# Editing a nanobody against bacterial ribonuclease H

A surface that joins a highly charged helix to an exposed β-strand poses a mixed chemical problem. Its charges and backbone groups are already well served by water, so a binder must replace what it displaces while also fitting the nonpolar patches between them. Bacterial ribonuclease H presented such a site to the nanobody studied here. All structures and binding outcomes were computational estimates, and none was measured.

Target sequence: MRKQVEIFTDGSCLGNPGPGGYGAILRYQQHEKSFSGGYRLTTNNRMELMAAIVSLEALKEPCDIVISTDSQYVRQGITQWIHNWKKRGWKTADKKPVKNVDLWQRLDSALSHHQIRWEWVKGHAGHPENERCDELARAAAGNPTQDDVGYKPE

Starting nanobody: EVQLVESGGGLVQPGGSLRLSCTTSTSILNFVYVGWYRQAPGKQRELVASISRRGRTSYADSMKGRFTISRDNARNTVFLEMNNLTTEDTAVYYCNAVMIGGGGYVDSYWGQGTQVTVSS

A model of the two together, with the target as the first chain:
């Protein structure tokens, strides 16, 4: 029987692009583990992706997972774009590389071992776990310790 | 070393009120958020309320309207005011504080808990 796991995520970025951070909470029964990371130059969309990636990669076995995010970018990627991206070798219809392809490929790989249900939340209000993720993301963005080496400014 | 000390628990009659305090050994502004959890006998520990460094408060749905979280930054203390208590509120109440520590890791600290008993 697979473990039933909840993941809550949020990303933040000052200036966008600029200093950014992610926050995530992984919950199994009464146990919670929090994740955070701050990056000196990144984007909000990259931090939204990173929150999901880091929490998924922390799991050591296949799980049944509910992931909550308020990111429209992640929602559209997961529900609308990723099938065609994979079919086209991770290129857009204009044959340009998909933006943030490094993180999308990493997310796709991290998802592949689990049974995933996405919860698309509207903002943070009324979602205490996502509110805490927002606070972690903002704190990390305010004191970033890492470089987002995959971020390529245009 | 970060230490959290809870106080203010005790025995109270139904309909009564209590104010819990959590005093931290370091500046309360070092934490990303501070929260109150509770654990009733035979139940899992649950979030009651939290307050962030920015002053944002958050409450579990069942506590909204009866409980108030607040802080005094000068005294490094977070409060939980509990009103209109019922026997369902009987539990050990724990203070929890979360920070991004050295090396960028998330560190979580817990107090020892304070007993609240609501009984006739």
């Amino acid at each position: 029987m697979r473990k039933q796991v909840e993941i809550f995520t949020d990303g933040s970025c000052l200036g966008n692009p600029g200093p950014g951070g992610y926050g995530a909470i992984l919950r199994y029964q009464q146990h919670e583990k929090s994740f955070s990371g701050g990056y000196r130059l990144t984007t909000n969309n990259r931090m939204e992706l990173m929150a999901a990636i880091v929490s998924l990669e922390a799991l050591k076995e296949p799980c049944d997972i509910v992931i909550s995010t308020d990111s429209q970018y992640v929602r559209q990627g997961i529900t609308q774009w990723i099938h065609n991206w994979k079919k086209r070798g991770w290129k857009t219809a204009d044959k340009k590389p998909v933006k943030n392809v490094d993180l999308w490929q990493r997310l796709d790989s991290a998802l592949s071992h689990h049974q995933i249900r996405w919860e698309w939340v509207k903002g943070h209000a009324g979602h205490p776990e996502n509110e805490r993720c927002d606070e972690l993301a903002r704190a990390a963005a305010g004191n970033p310790t890492q470089d987002d080496v995959g971020y390529k400014p245009e | 070393e970060v230490q959290l000390v809870e106080s203010g628990g005790g025995l109270v009659q139904p309909g009564g009120s209590l104010r819990l305090s959590c005093t931290t050994s370091t500046s309360i502004l070092n934490f990303v958020y501070v929260g109150w959890y509770r654990q009733a006998p035979g139940k899992q520990r649950e979030l009651v309320a939290s307050i962030s460094r920015r002053g944002r408060t958050s409450y579990a749905d069942s506590m909204k309207g009866r409980f108030t979280i607040s802080r005094d930054n000068a005294r490094n203390t977070v409060f939980l005011e509990m009103n209109n208590l019922t026997t369902e509120d009987t539990a050990v109440y724990y203070c929890n504080a979360v920070m991004i520590g050295g090396g960028g890791y998330v560190d979580s600290y817990w107090g020892q808990g304070t007993q609240v008993t609501v009984s006739s």

Residues were numbered sequentially along each chain, without an antibody numbering scheme. Initially, the binder's CDR1 and CDR2 lay against the target helix bearing E131, R132, E135 and L136. In CDR3, I100 touched target A139 and A140, and V106 rested on the target strand at S34, F35 and S36. Each candidate was made from, and compared with, the best design so far, called the template.

## G102S

The binder bearing G102S was predicted to stick to the target better than the starting design, and became the template. Neither glycine nor serine at this CDR3 position held a steady target contact, so the contacts did not explain the gain. Serine may have restricted a very flexible run of glycines.

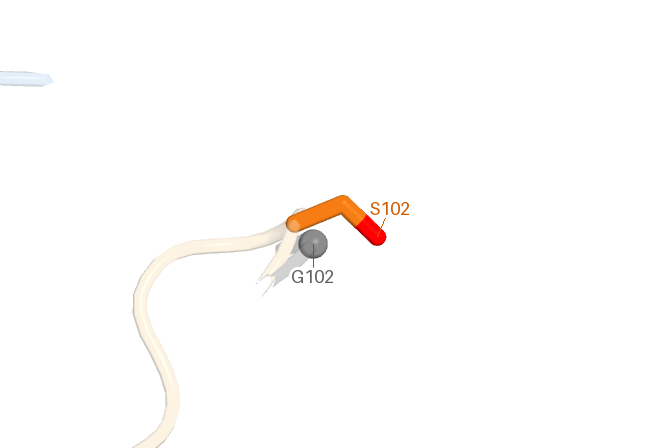
G102S, with no target residue close enough to draw; close-ups show old side chains in gray, new ones in orange and target residues in blue. Dashes in these pictures mark polar contacts in a single prediction; a bond that most other predictions lack is treated as absent in the text.

## I100G/V106T

In predicted binding, the I100G/V106T variant was greatly improved, and both CDR3 edits were carried forward. Glycine gave up the isoleucine's contacts with target A139 and A140 and only grazed S36. Threonine kept valine's branched shape but added a hydroxyl, and hydrogen-bonded to target S34 through both side chain and backbone. Binder G101 and G103 gained backbone bonds to target S36, while R54 lost its salt bridge to target D134. The loop appeared to have settled along the strand, although neither edit could be credited alone.

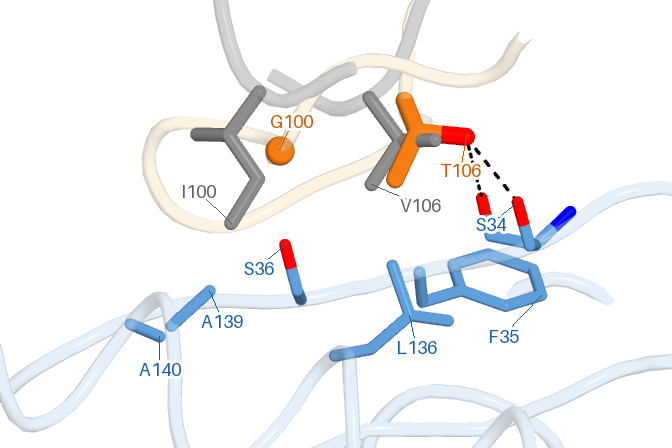
I100G/V106T with target S34, F35, S36, A139 and A140.

## Y105V

The binder was altered by Y105V, which left its modelled grip about as it was, and the template stood. Valine lay against target K33 and F35 as tyrosine had, suggesting that this CDR3 position did not need a ring. Binder G104 gained a backbone bond to target Y22, while T106 lost a hydrogen bond to target S34.

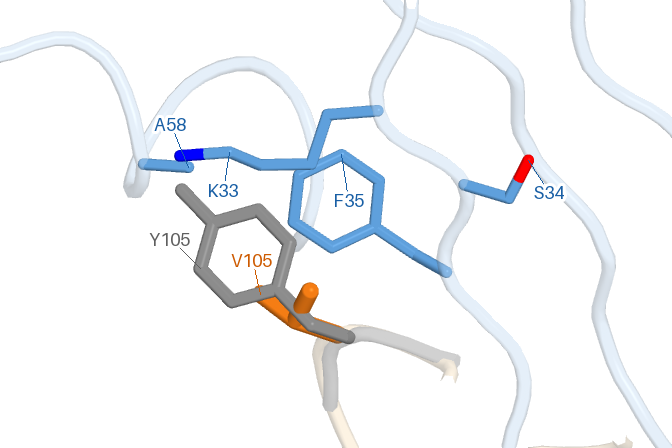
Y105V with target K33, S34 and F35.

## R53G/G104L

For R53G/G104L, the predicted outcome was a loss of affinity, and the pair was dropped. In CDR2, R53 had only brushed target A139, and glycine made no steady contact. In CDR3, leucine reached target F35 and V54 and kept the backbone bond to S36, but binder G101 and G103 lost theirs. The added nonpolar contact may not have repaid that loss, though the edits were not separated.

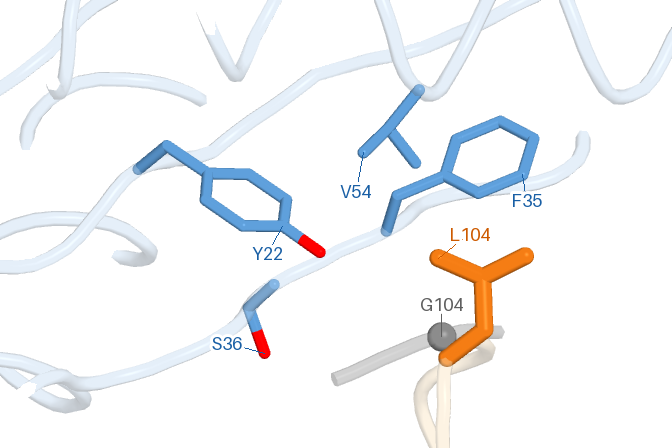
G104L with target Y22, F35, S36 and V54.

## V98A

With V98A on the binder, computed binding fell far below the template's. This CDR3 valine had lightly touched target S34 and L136, whereas alanine made no steady contact. Binder T106 lost a hydrogen bond to target S34, and new backbone bonds from S102 to target T145 and Q146 did not compensate. Valine plausibly filled space between strand and helix and supported the loop.

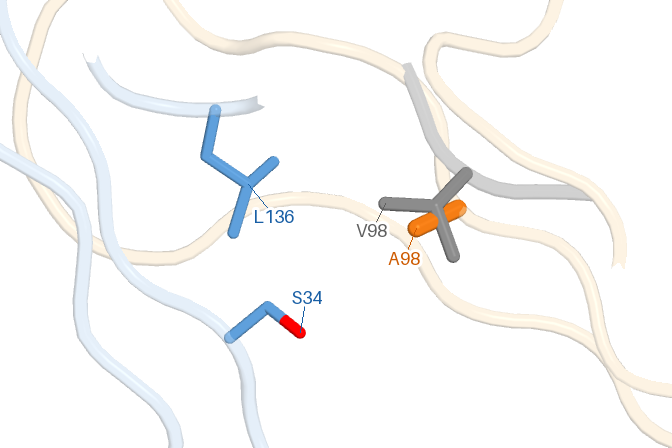
V98A with target S34 and L136.

## G104F/Y105Q/T106N

The binder bearing G104F/Y105Q/T106N was expected to hold the target about as well as the template, which was retained. Phenylalanine lost the backbone bond to target S36 and merely skimmed the strand, while glutamine preserved the contacts with K33 and F35. Asparagine kept the backbone pairing with target S34 and hydrogen-bonded to S34 and S36. Losses and gains within CDR3 may have cancelled.

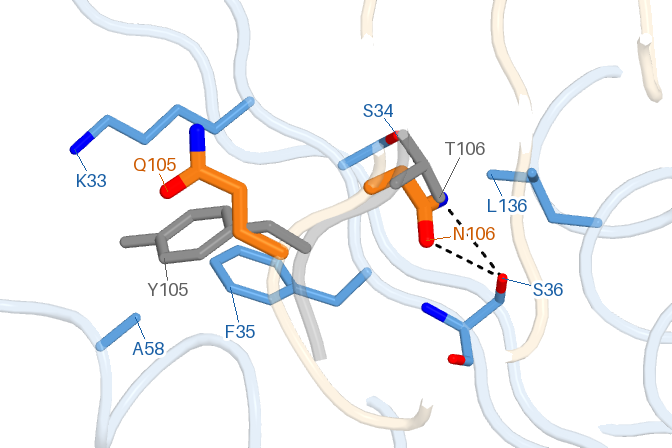
Y105Q and T106N with target K33, S34, F35 and S36.

## R54S/G101V/G104H

Predicted binding of the R54S/G101V/G104H variant was severely impaired, and it was set aside. In the template, binder R54 in CDR2 formed a salt bridge with target E135, and both CDR3 glycines bonded to target S36 through their backbones. The variant could not be placed reliably. Added bulk may have obstructed the loop's approach to the strand, but no individual edit could be blamed.

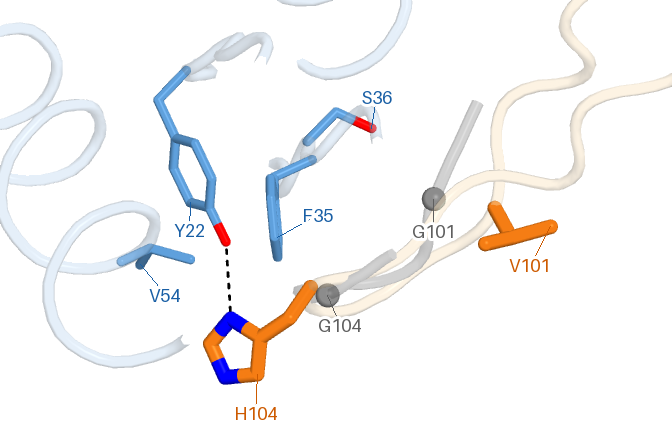
G101V and G104H with target Y22, F35, S36 and V54.

## S50L

The edit S50L loosened the binder's predicted grip and was not kept. Leucine at this CDR2 position pressed against target R132, which serine had scarcely reached. However, binder Y37 lost its hydrogen bond to target E32, Q44 its contact with target Q29, and T106 a bond to the backbone of target S34. The larger side chain seemed to disturb the fit elsewhere.

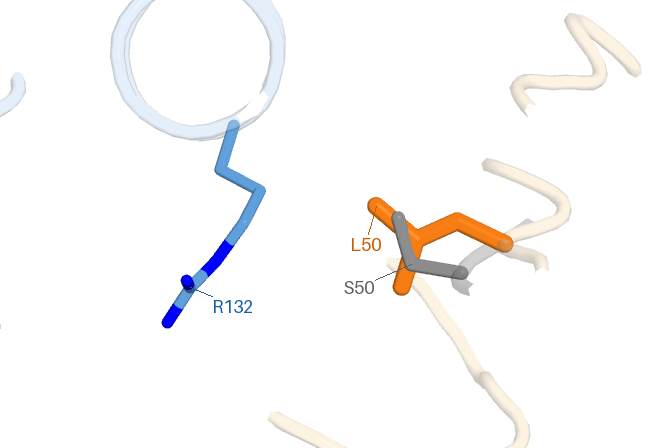
S50L with target R132.

## S52Y

For S52Y, a loss of affinity was predicted, so the template stood. This CDR2 serine had touched target E135 and hydrogen-bonded to it. Tyrosine spread across target E131, R132 and E135 but lost the bond, and binder R56 lost its contact with E135. A small residue apparently suited this close approach to the helix better.

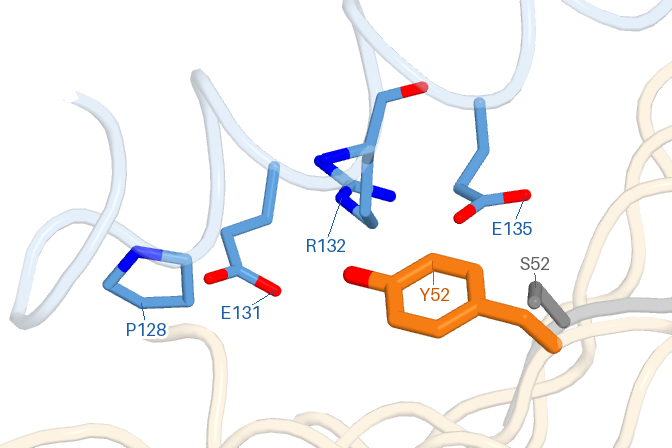
S52Y with target E131, R132 and E135.

## Y33N/Y59F/G100L

Y33N/Y59F/G100L sent computed binding sharply down, and the candidate was discarded. In the template, Y33 in CDR1 lay on target R132 and L136, while Y59 in CDR2 and G100 in CDR3 only grazed target P128 and S36, respectively. No trustworthy arrangement emerged for the variant. Removing the ring at binder position 33 was a plausible but unisolated cause.

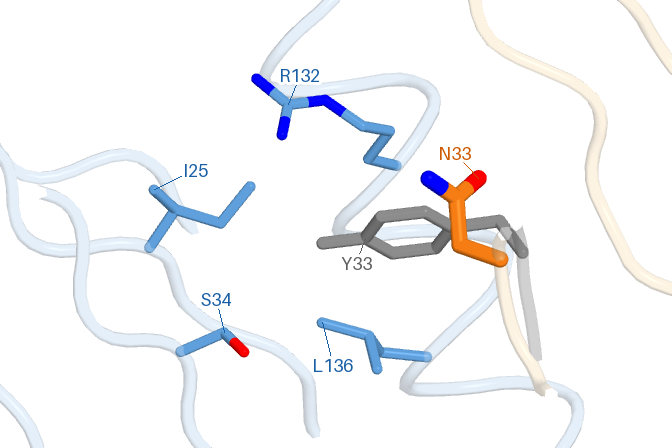
Y33N, laid onto the template's pose, with target S34, R132 and L136.

## R54A/G100L/G104R

The binder bearing R54A/G100L/G104R was predicted to bind about as well as the template and did not replace it. Alanine removed both the salt bridge to target E135 and a like-charge approach to R138, changes that may have offset each other. Leucine touched target A139, and arginine reached V54 while keeping the backbone bond to S36. Binder R56 lost its salt bridge to target D134, and G101 its bond to S36. In this combination, neither R54 nor G100 was indispensable.

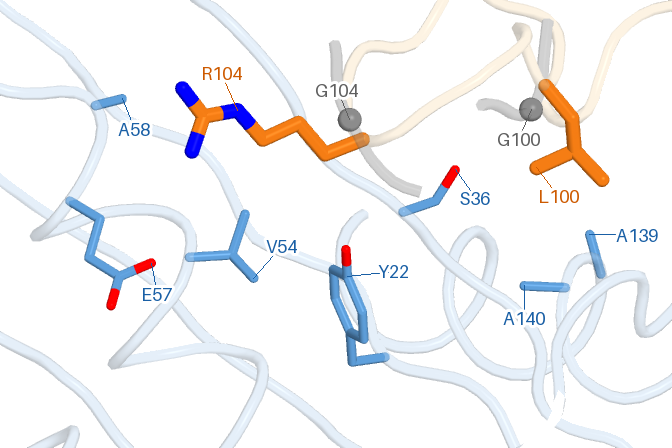
G100L and G104R with target S36, V54, A139 and A140.

## Y33R

In modelled binding, the Y33R variant was badly impaired, and the tyrosine stayed. Its ring had covered target R132 and L136, whereas the arginine variant had no dependable placement. A positive charge beside target R132, with no ring to cover the leucine, was probably a poor match.

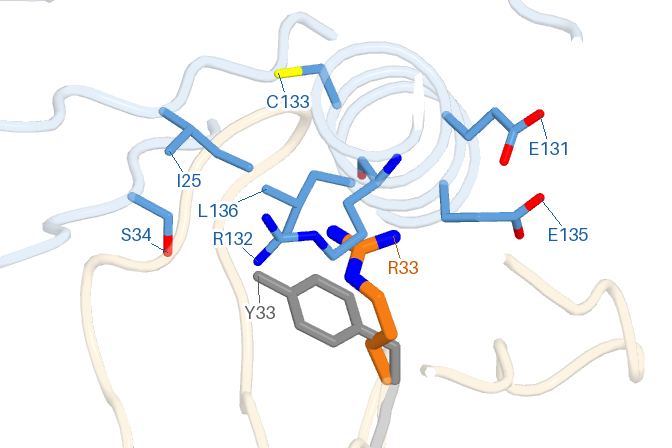
Y33R, laid onto the template's pose, with target R132, E135 and L136.

## Y33W/G101I/T106S

The binder was altered by Y33W/G101I/T106S, which greatly loosened its predicted grip, and the edits were rejected. Tryptophan kept contact with target R132 but not L136, and isoleucine lost the backbone bond to target S36. Serine retained the backbone pairing with target S34 but lost threonine's other hydrogen bonds and its contact with F35. Any of these losses could have contributed.

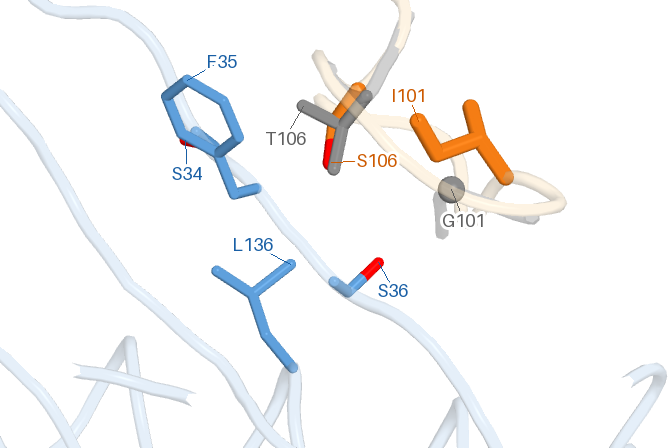
G101I and T106S with target S34, F35, S36 and L136.

## T106D

For T106D, the predicted outcome was a large loss of affinity, and the template was retained. The contacts did not explain this: like threonine, aspartate paired with target S34 and touched F35, and it also hydrogen-bonded to S36. Similarly shaped but neutral asparagine had been tolerated alongside other edits, suggesting a cost for stripping water from a charge with no positive partner.

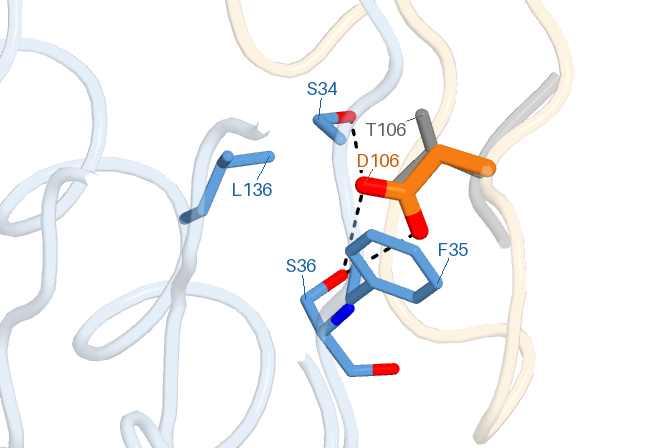
T106D with target S34, F35, S36 and L136.

## G104A/Y105G/T106V

G104A/Y105G/T106V raised computed binding above the template's, and this candidate became the new template. Alanine lost the backbone bond to target S36, glycine only skimmed K33, S34 and F35, and the restored valine kept just the backbone pairing with S34. The whole binder shifted, however. Its Y33 gained a hydrogen bond to target S34, and framework Y37 exchanged its bond to target R132 for a bond and contact with R27. Binder V32 and Q44 lost their contacts with target A139 and Q29, respectively. The gain probably came from this reseating, which could not be assigned to one edit.

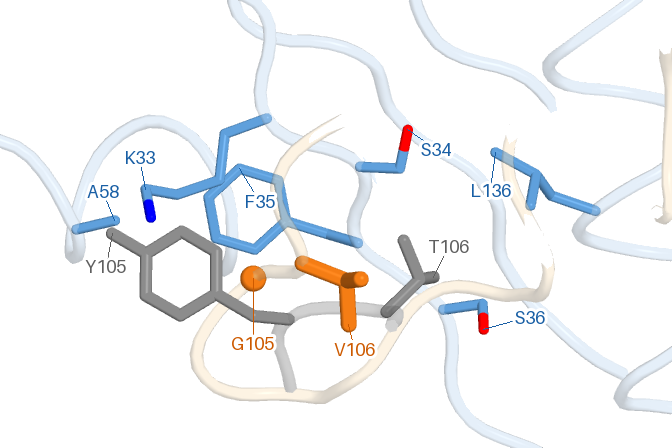
Y105G and T106V with target K33, S34, F35 and S36.

## G101F

The binder bearing G101F was predicted to stick far less well than the new template, which stood. Glycine had bonded to target S36 through its backbone, and the phenylalanine variant could not be positioned with confidence. Together with the earlier candidates carrying valine or isoleucine here, this suggested that the CDR3 turn needed glycine's small size or backbone freedom.

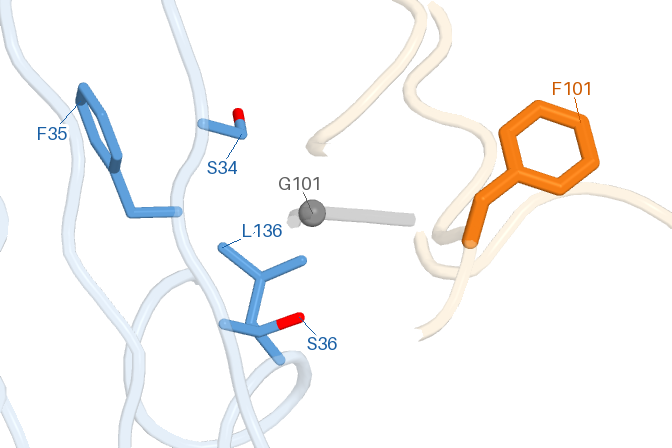
G101F, laid onto the template's pose, with target S34, F35 and S36.

## S52T

Expected binding of the S52T variant was severely impaired, and serine was kept. It had rested against target E135, whereas threonine left the binder's placement uncertain. Since threonine retains a hydroxyl, its extra methyl group was the likely difficulty, consistent with the loss predicted for tyrosine.

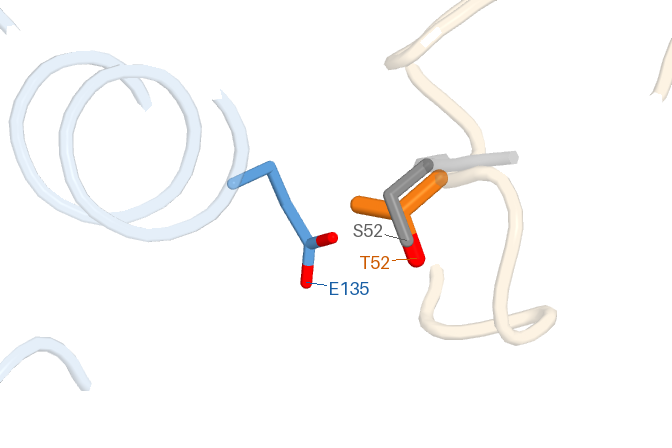
S52T with target E135.

## S102G/V106S

The edits S102G/V106S greatly loosened the modelled grip and were not adopted. In this template, binder S102 paired with the backbone of target S36, which glycine only brushed. Serine at binder position 106 preserved the pairing with target S34. Binder Y37 returned from target R27 to R132, V32 and Q44 regained their former contacts, and L47 lost contact with target P128. The reseating seemed partly undone, although the two edits were not separated.

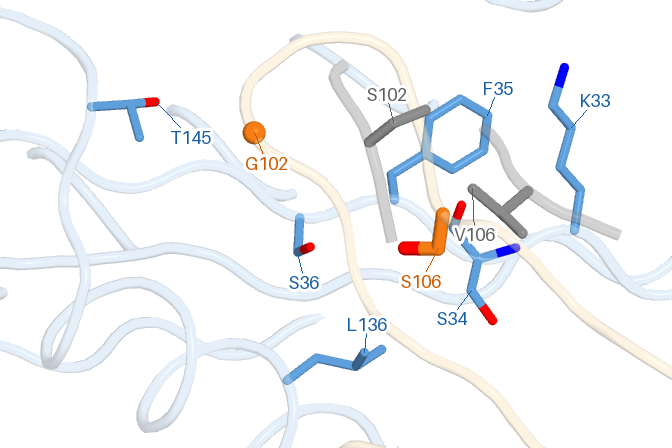
S102G/V106S with target S34, F35 and S36.

## What the predictions favor at this site

The best design overall was the template established by G104A/Y105G/T106V. It differed from the start by I100G/G102S/G104A/Y105G and was predicted to bind far better, with a confidently modelled interface.

Final nanobody: EVQLVESGGGLVQPGGSLRLSCTTSTSILNFVYVGWYRQAPGKQRELVASISRRGRTSYADSMKGRFTISRDNARNTVFLEMNNLTTEDTAVYYCNAVMGGSGAGVDSYWGQGTQVTVSS

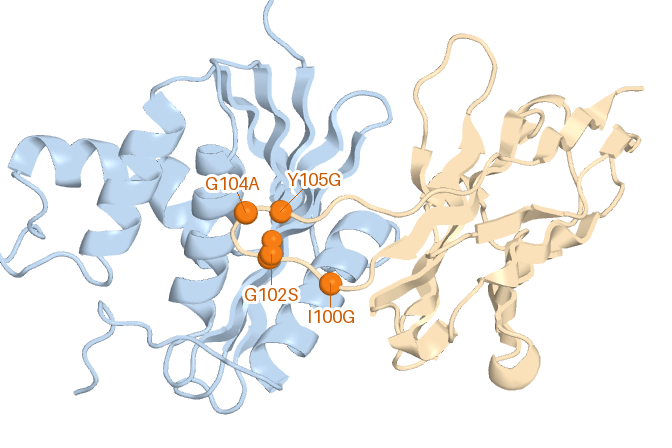
The whole final complex, with the target pale blue, the binder pale orange and side chains that differ from the start as orange spheres.

Along the target strand, the predictions favored a CDR3 of mostly small residues that bonded through its backbone: G101, S102 and G103 to target S36, V106 to target S34, and S108 to target E32. Binder D107 added a salt bridge to target K33. Valine was preferred to alanine at binder position 98, and position 106 suited neutral valine or threonine. Positions 104 and 105 were more permissive.

On the target helix, the predictions favored binder Y33 over R132 and L136, with small serines at positions 50 and 52 facing R132 and E135. Binder V32 touched target E135 and L136, and R54 and R56 formed salt bridges with target E135 and E131, although R54 was replaceable in one combination. In the framework, Y37 bonded to target R27 and E32, and L47 lay against target P128, E129 and R132.

The predictions argued against bulk at binder positions 50, 52 and 101, replacement of Y33, a smaller residue at 98 and a negative charge at 106. Added contact did not by itself improve predicted binding, and seemed to matter less than a close fit to both strand and helix.